The nanobody covered a mostly helical surface of an acyl carrier protein from Nocardioides, where exposed hydrophobic side chains lay beside a few polar ones.

Target sequence: MTENGRERIERILVQEWSELLPEATVEPSSNIFALGAHSLMIGRIASRCRARHGIDLEFAAFFELPVIRDLARSAAERAAAS

Starting nanobody: EVQLVESGGGVVQPGGSLRLSCAASGSITSINIVAWYRQAPGKQRELVALIFDENLIWSADSVKGRFTISRVNAKDTVYLQMNSLRPEDTALYYCYMKEIRRGSVDNYWGQGTLVTVSS

Structure prediction before any mutation:
């Protein structure tokens, strides 16, 4: 599993958000706030991404890049630069 | 229709303090996120601090421990207490509010209030 693939990070985010929002259809194009995300969910996603997948997501990024695809792209770019 | 009005900016010496205020006018019943952004000359606007719901308070590492965001829900007034100010904090500070409804997200910006940290 590559750590820096945009597609990998997208899939992980869709999976993790789908788990927390079981009544929603979560897709790479989804805006998490339009899906009803709240503060505790963001904390859980960030924690699980780090613990389970080795992906560090800045908290501010969720607010500035609320579309999953956009956040994944930013995260992949940051990981590749390190 | 929501209008945000900032106040409290000014000129202060390094190490000093300022308290910025933001008052929302109009009917606001569902604002979910309140925040402060800043923009220094020639730089991109950056998020400084935010409150999400009533439970999540976040601030950028560059201001952590020095700036405190707070909100008075009864008045929809947002504050930014800025302590231990440094020259690099010089910027135009913007109040920001986000209203999240099912299927839509609306953003509101203030006009900005200038903070200058200078000897």
């Amino acid at each position: 599993m590559t750590e820096n693939g945009r597609e990998r990070i997208e899939r992980i985010l869709v999976q993790e958000w789908s788990e927390l929002l079981p009544e929603a259809t979560v897709e790479p194009s989804s805006n998490i706030f339009a899906l009803g995300a709240h503060s505790l969910m963001i904390g859980r996603i960030a924690s699980r991404c780090r613990a389970r997948h080795g992906i560090d997501l800045e908290f501010a990024a969720f607010f500035e890049l609320p579309v999953i695809r956009d956040l994944a792209r930013s995260a992949a770019e940051r990981a590749a630069a390190s | 229709e929501v209008q945000l009005v900032e106040s409290g900016g000014g000129v202060v010496q390094p190490g000093g303090s300022l308290r910025l205020s933001c008052a929302a006018s109009g009917s606001i019943t569902s604002i979910n996120i309140v925040a402060w952004y800043r923009q220094a000359p020639g730089k991109q606007r950056e998020l400084v601090a935010l409150i999400f719901d009533e439970n999540l308070i976040w601030s950028a590492d560059s201001v952590k421990g020095r700036f405190t965001i707070s909100r008075v829900n009864a008045k929809d007034t947002v504050y930014l207490q800025m302590n231990s100010l440094r020259p690099e904090d010089t910027a135009l500070y913007y109040c920001y509010m986000k209203e999240i409804r099912r299927g839509s997200v609306d953003n509101y910006w203030g006009q900005g209030t200038l903070v200058t940290v200078s000897s």

Residues are numbered sequentially along each chain, without an antibody scheme. All structures and effects came from computational prediction, and none was confirmed by experiment. Each step mutated the template, meaning the best design up to that point.

The first step changed the nanobody's Ile33 to Glu and Ile57 to Lys, and was predicted to weaken binding. Ile33, in CDR1, had rested against target Phe33 and Phe63, while Ile57 had no steady contact. The variant could not be placed reliably. A charge facing two aromatic rings was the likelier problem, though it was not tested alone.

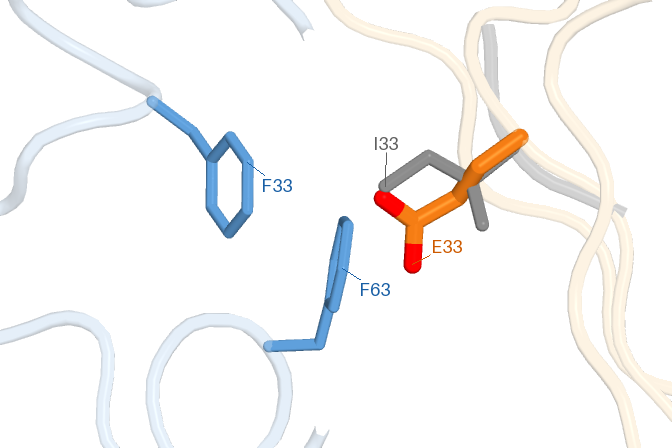
Ile33 to Glu, overlaid on the earlier pose, with the old side chain gray, the new one orange and target Phe33 and Phe63 blue. These views use one predicted model apiece and draw its polar contacts as dashes; the description keeps to bonds found in a majority of the models.

Changing Leu56 to Val and Trp58 to Val in CDR2 also weakened predicted binding. The leucine had touched target Ser39 and Phe59, and the tryptophan Phe59 and Ala60. No dependable pose emerged, perhaps because two short valines covered too little of this patch.

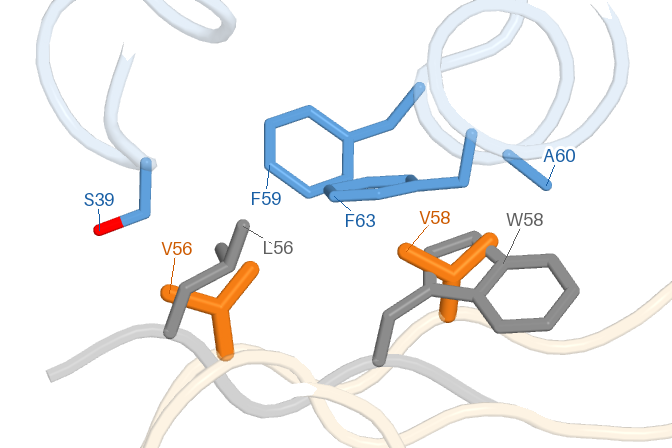
Leu56 to Val and Trp58 to Val, with target Ser39, Phe59, Ala60 and Phe63.

Asp53 to Gly with Ile100 to Thr was predicted to weaken binding. Asp53 had hydrogen-bonded to the backbone and side chain of target Ser39, and Ile100, in CDR3, had leaned on target Phe33. The pose became uncertain, and either mutation could have been responsible.

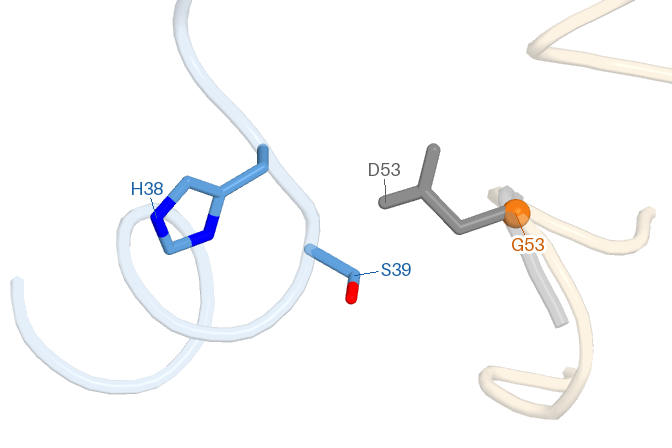
Asp53 to Gly, overlaid on the earlier pose, with target His38 and Ser39.

Weaker binding was predicted for Phe52 to Pro. The ring had contacted target Phe33, His38, Ser39, Ile42 and Phe63, and the variant found no convincing placement. Proline offers neither reach nor a polar side chain, and may also have distorted CDR2.

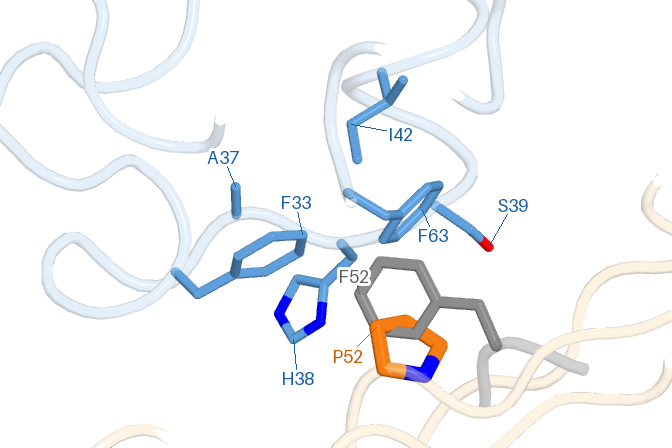
Phe52 to Pro, with target Phe33, His38, Ser39, Ile42 and Phe63.

Leu50 to Ser was likewise expected to weaken binding. This CDR2 leucine had lain against target Phe63, and with serine the pose was unreliable. A small hydroxyl side chain was presumably a poor partner for the ring.

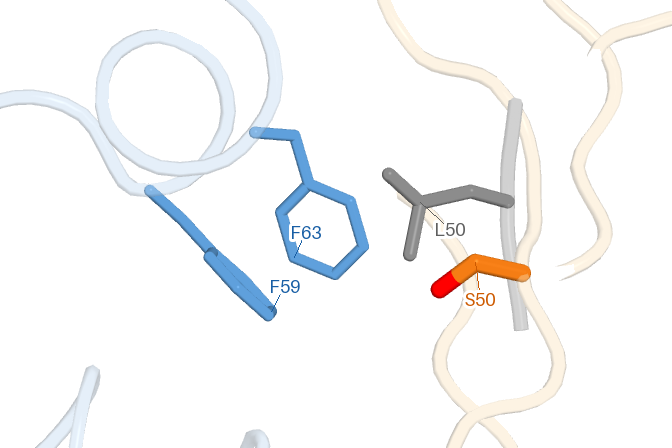
Leu50 to Ser, with target Phe59 and Phe63.

Together, Leu50 to Val, Phe52 to Glu and Asn107 to Lys were predicted to strengthen binding, and all three entered the template. Val50 kept the contact with target Phe63 and added Phe59. Glu52 traded aromatic packing for hydrogen bonds to the backbone and side chain of target Ser39, while Asp53 lost its bond to that side chain. Position 107 had no steady contact before or after. Elsewhere, the nanobody's Ala35 met Phe63, and its Lys98 bonded to the Phe63 backbone. The gain could not be assigned to one mutation.

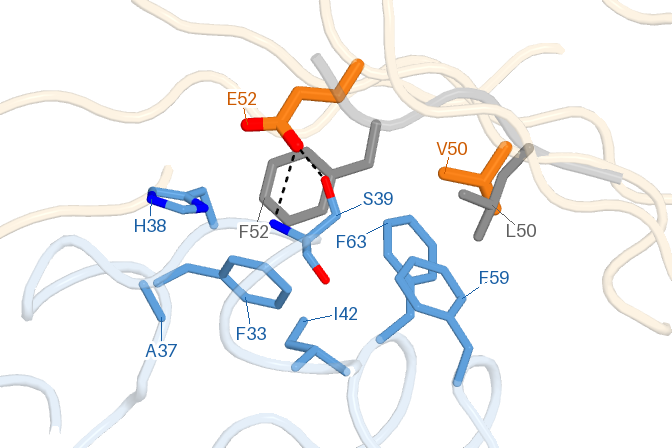
Phe52 to Glu and Leu50 to Val, with target Phe33, His38, Ser39, Phe59 and Phe63.

Leu56 to Phe greatly strengthened predicted binding and was carried forward. In the template the leucine had touched only target Ser39, whereas phenylalanine also reached Leu40 and Phe59. Its broad ring probably bridged these two hydrophobic side chains, which lie on separate helices.

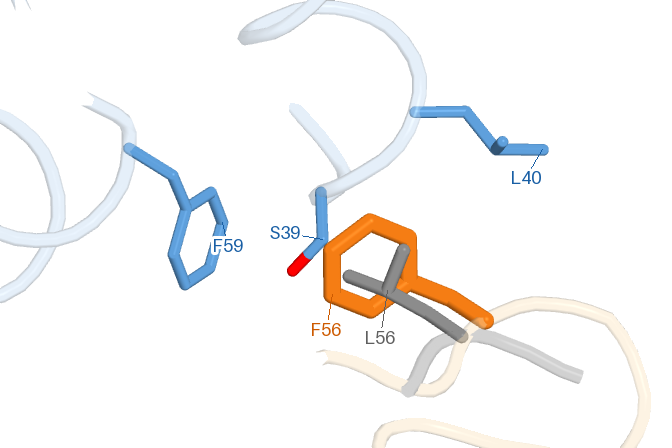
Leu56 to Phe, with target Ser39, Leu40 and Phe59.

Thr29 to Ser left predicted binding essentially unchanged. Neither side chain at this CDR1 position steadily engaged the target, and the template kept threonine.

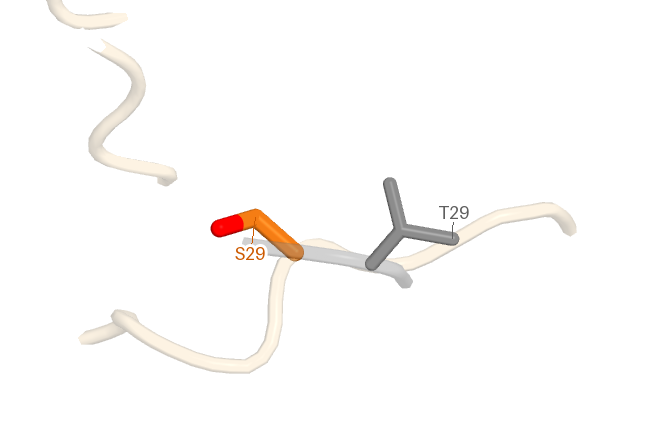
Thr29 to Ser, with no target residue close enough to be drawn.

Ile31 to Asn and Ser104 to Thr were jointly predicted to strengthen binding, and both were retained. Position 31, in CDR1, still had no steady partner, and position 104, in CDR3, only grazed target Ala34 with either residue. These contacts did not explain the gain, although a new hydrogen bond from Asp53 to target His38 may have contributed.

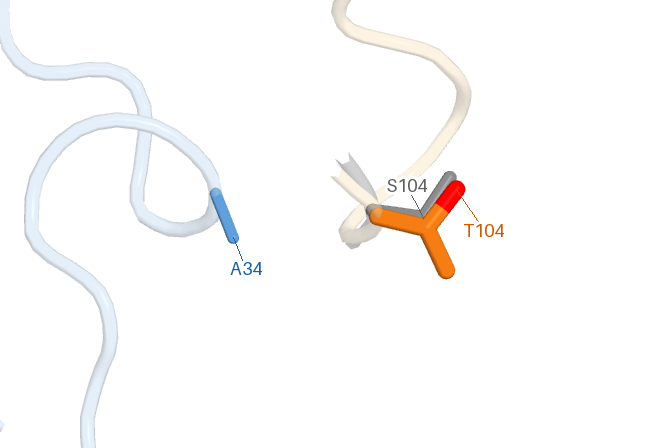
Ser104 to Thr, with target Ala34.

Combining Lys98 to Val with Ile100 to Tyr in CDR3 was predicted to weaken binding sharply. Lys98 had lain along target Phe33 and Phe63 and bonded to the Phe63 backbone, but valine kept only the packing with Phe63. Tyr100 still touched Phe33 and bonded to target His38, while Asp53 lost its own bond to that histidine. The nanobody's Gly103 also gained a backbone hydrogen bond with target Ala34. The new bonds evidently did not compensate, perhaps because lysine had supplied both a long hydrocarbon stem and a well-placed donor.

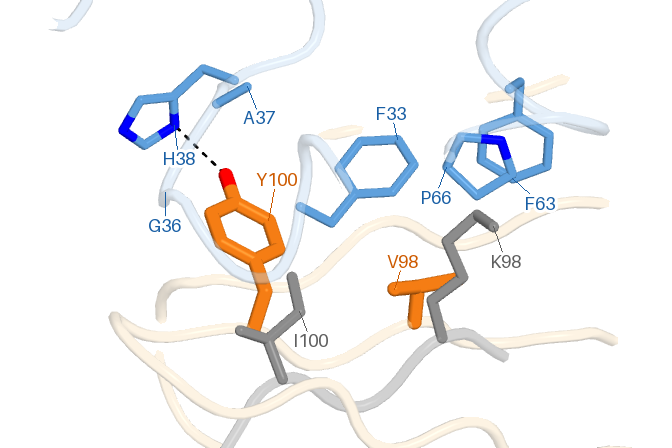
Lys98 to Val and Ile100 to Tyr, with target Phe33, His38 and Phe63.

Phe56 to Trp, Ile100 to Gln and Gly103 to Lys gave much weaker predicted binding. The original residues had respectively contacted target Ser39, Leu40 and Phe59, leaned on Phe33, and brushed Ala34. With no trustworthy pose, crowding at 56, polarity at 100 and the loss of a flexible glycine all remained possible causes.

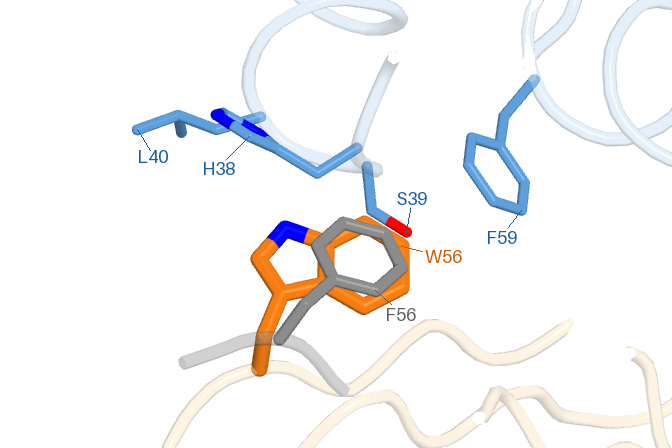
Phe56 to Trp, with target His38, Ser39, Leu40 and Phe59.

Tyr96 to Trp, at the base of CDR3, was predicted to weaken binding severely. Tyrosine had sat against target Phe63, and the variant could not be positioned with confidence. The larger indole may not have fitted a site already shared by several nanobody side chains.

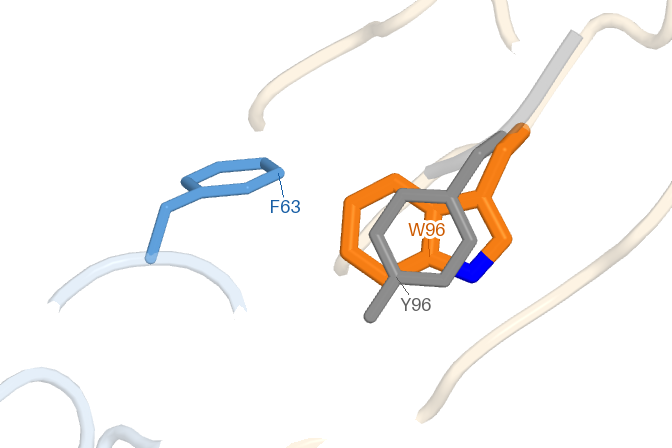
Tyr96 to Trp, with target Phe63.

With Phe56 to Ser, predicted binding weakened. Serine only skimmed target His38, Ser39 and Leu40 and no longer reached Phe59, consistent with the ring having bridged the patch. The bond from Asp53 to His38 also disappeared.

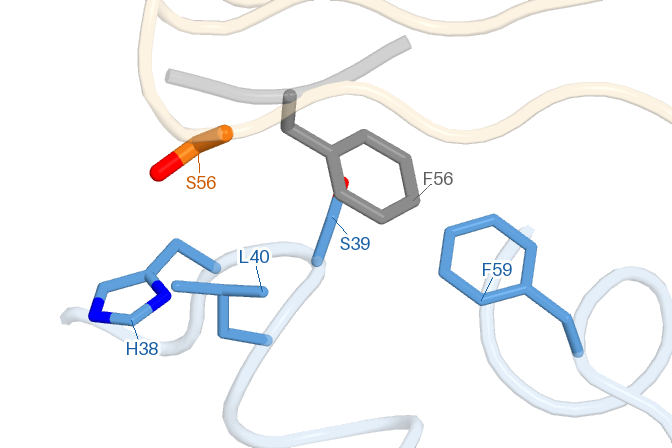
Phe56 to Ser, with target His38, Ser39, Leu40 and Phe59.

Glu52 to Gln made no appreciable difference to predicted binding, so glutamate stayed. Both residues rested against target His38 and bonded to the backbone and side chain of Ser39. This suggested that hydrogen-bond geometry mattered more here than negative charge.

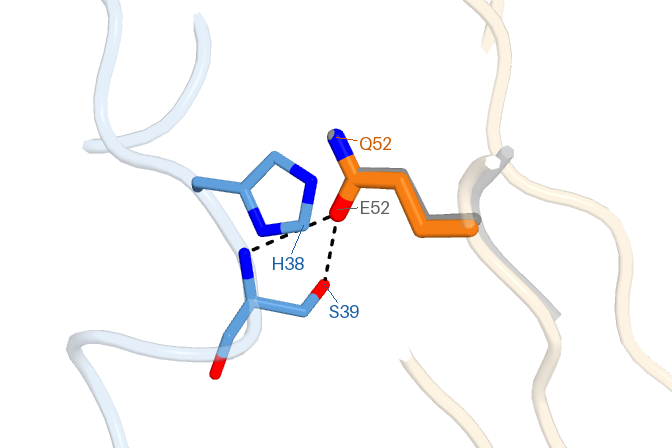
Glu52 to Gln, with target His38 and Ser39.

Asp53 to Tyr, Tyr96 to Ile and Gly103 to Ser were predicted to weaken binding substantially. Tyr53 had no steady contact to replace the bond to target His38. Ile96 still touched target Phe63 and Ser103 still brushed Ala34, but Lys98 lost its contact with target Phe33. The two lost interactions offered a plausible explanation without singling out a mutation.

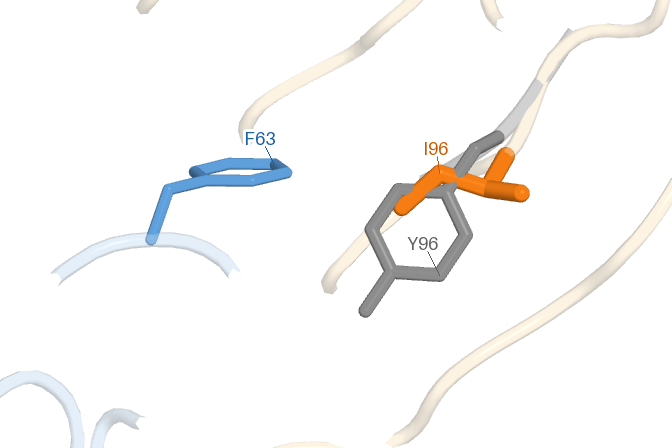
Tyr96 to Ile, with target Phe63.

Reverting Phe56 to Leu greatly weakened predicted binding. Leucine held only target Leu40, giving up Ser39 and Phe59, and Asp53 again lost its bond to His38. This supported the value of the ring, although the contacts did not explain why leucine fared worse than serine.

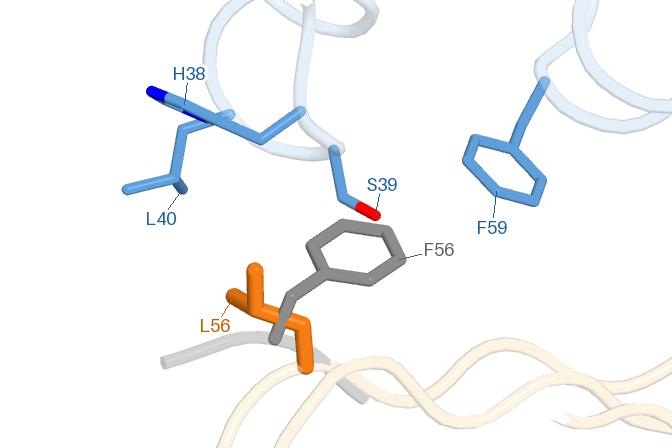
Phe56 to Leu, with target His38, Ser39, Leu40 and Phe59.

Much weaker binding was predicted for Glu52 to Tyr, Asp53 to Leu and Asn55 to Val. Tyr52 touched target Phe33 and His38 but made no bonds to Ser39, and Leu53 lost the bond to His38. Position 55 had no steady contact either way, and the framework's Tyr37 stopped packing against target Glu64. Stripping CDR2 of its polar contacts was the likely cost.

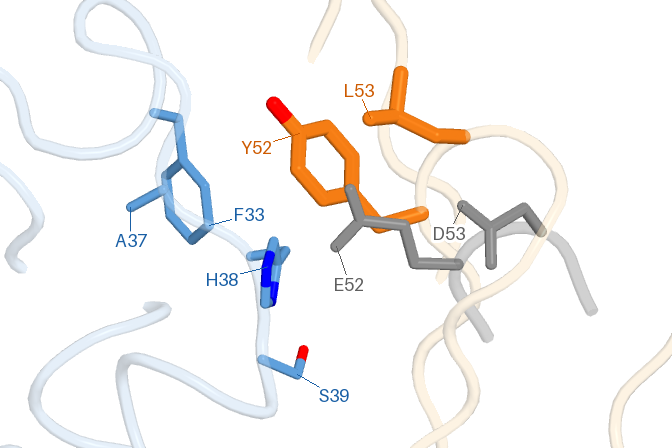
Glu52 to Tyr and Asp53 to Leu, with target Phe33, His38 and Ser39.

The best design carried Ile31 to Asn, Leu50 to Val, Phe52 to Glu, Leu56 to Phe, Ser104 to Thr and Asn107 to Lys. It had a confidently modelled interface and was predicted to bind far more strongly than the starting nanobody.

Final nanobody: EVQLVESGGGVVQPGGSLRLSCAASGSITSNNIVAWYRQAPGKQRELVAVIEDENFIWSADSVKGRFTISRVNAKDTVYLQMNSLRPEDTALYYCYMKEIRRGTVDKYWGQGTLVTVSS

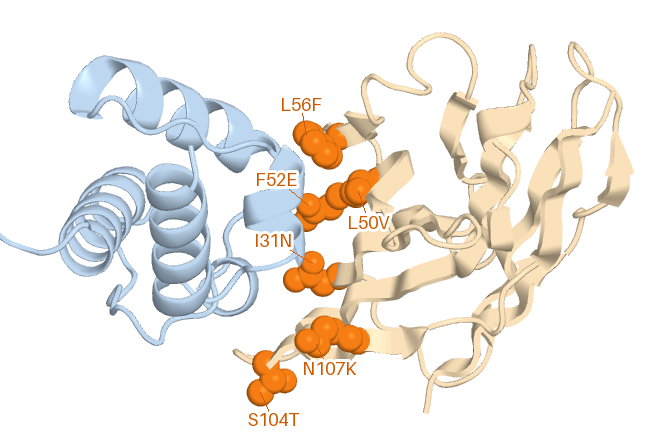
The whole final complex, with the target pale blue, the nanobody pale orange and side chains that differ from the start as orange spheres.

The predictions favored close hydrophobic cover of the target's three phenylalanines. Phe63 was surrounded by the nanobody's Ile33, Ala35, Leu47, Val50, Tyr96 and Lys98, the last also bonding to its backbone. Phe33 was covered by Ile33, Lys98, Ile100 and Val105, and Phe59 by Val50, Phe56 and Trp58. The clearest single preference was for phenylalanine at nanobody position 56, spanning target Ser39, Leu40 and Phe59.

At the polar edge, the predictions favored hydrogen-bonding partners: Glu or Gln at 52 for target Ser39, and Asp at 53 for His38. The framework's Tyr37 supplied another bond, to target Glu64. They disfavored Ser at 50, Pro at 52, Ser or Leu at 56, and Trp at 96. On the less certain evidence of combined mutations, they also argued against polar residues at 33 and 100, shortening Trp58 or Lys98, and exchanging the polar pair at 52 and 53 for hydrophobic bulk.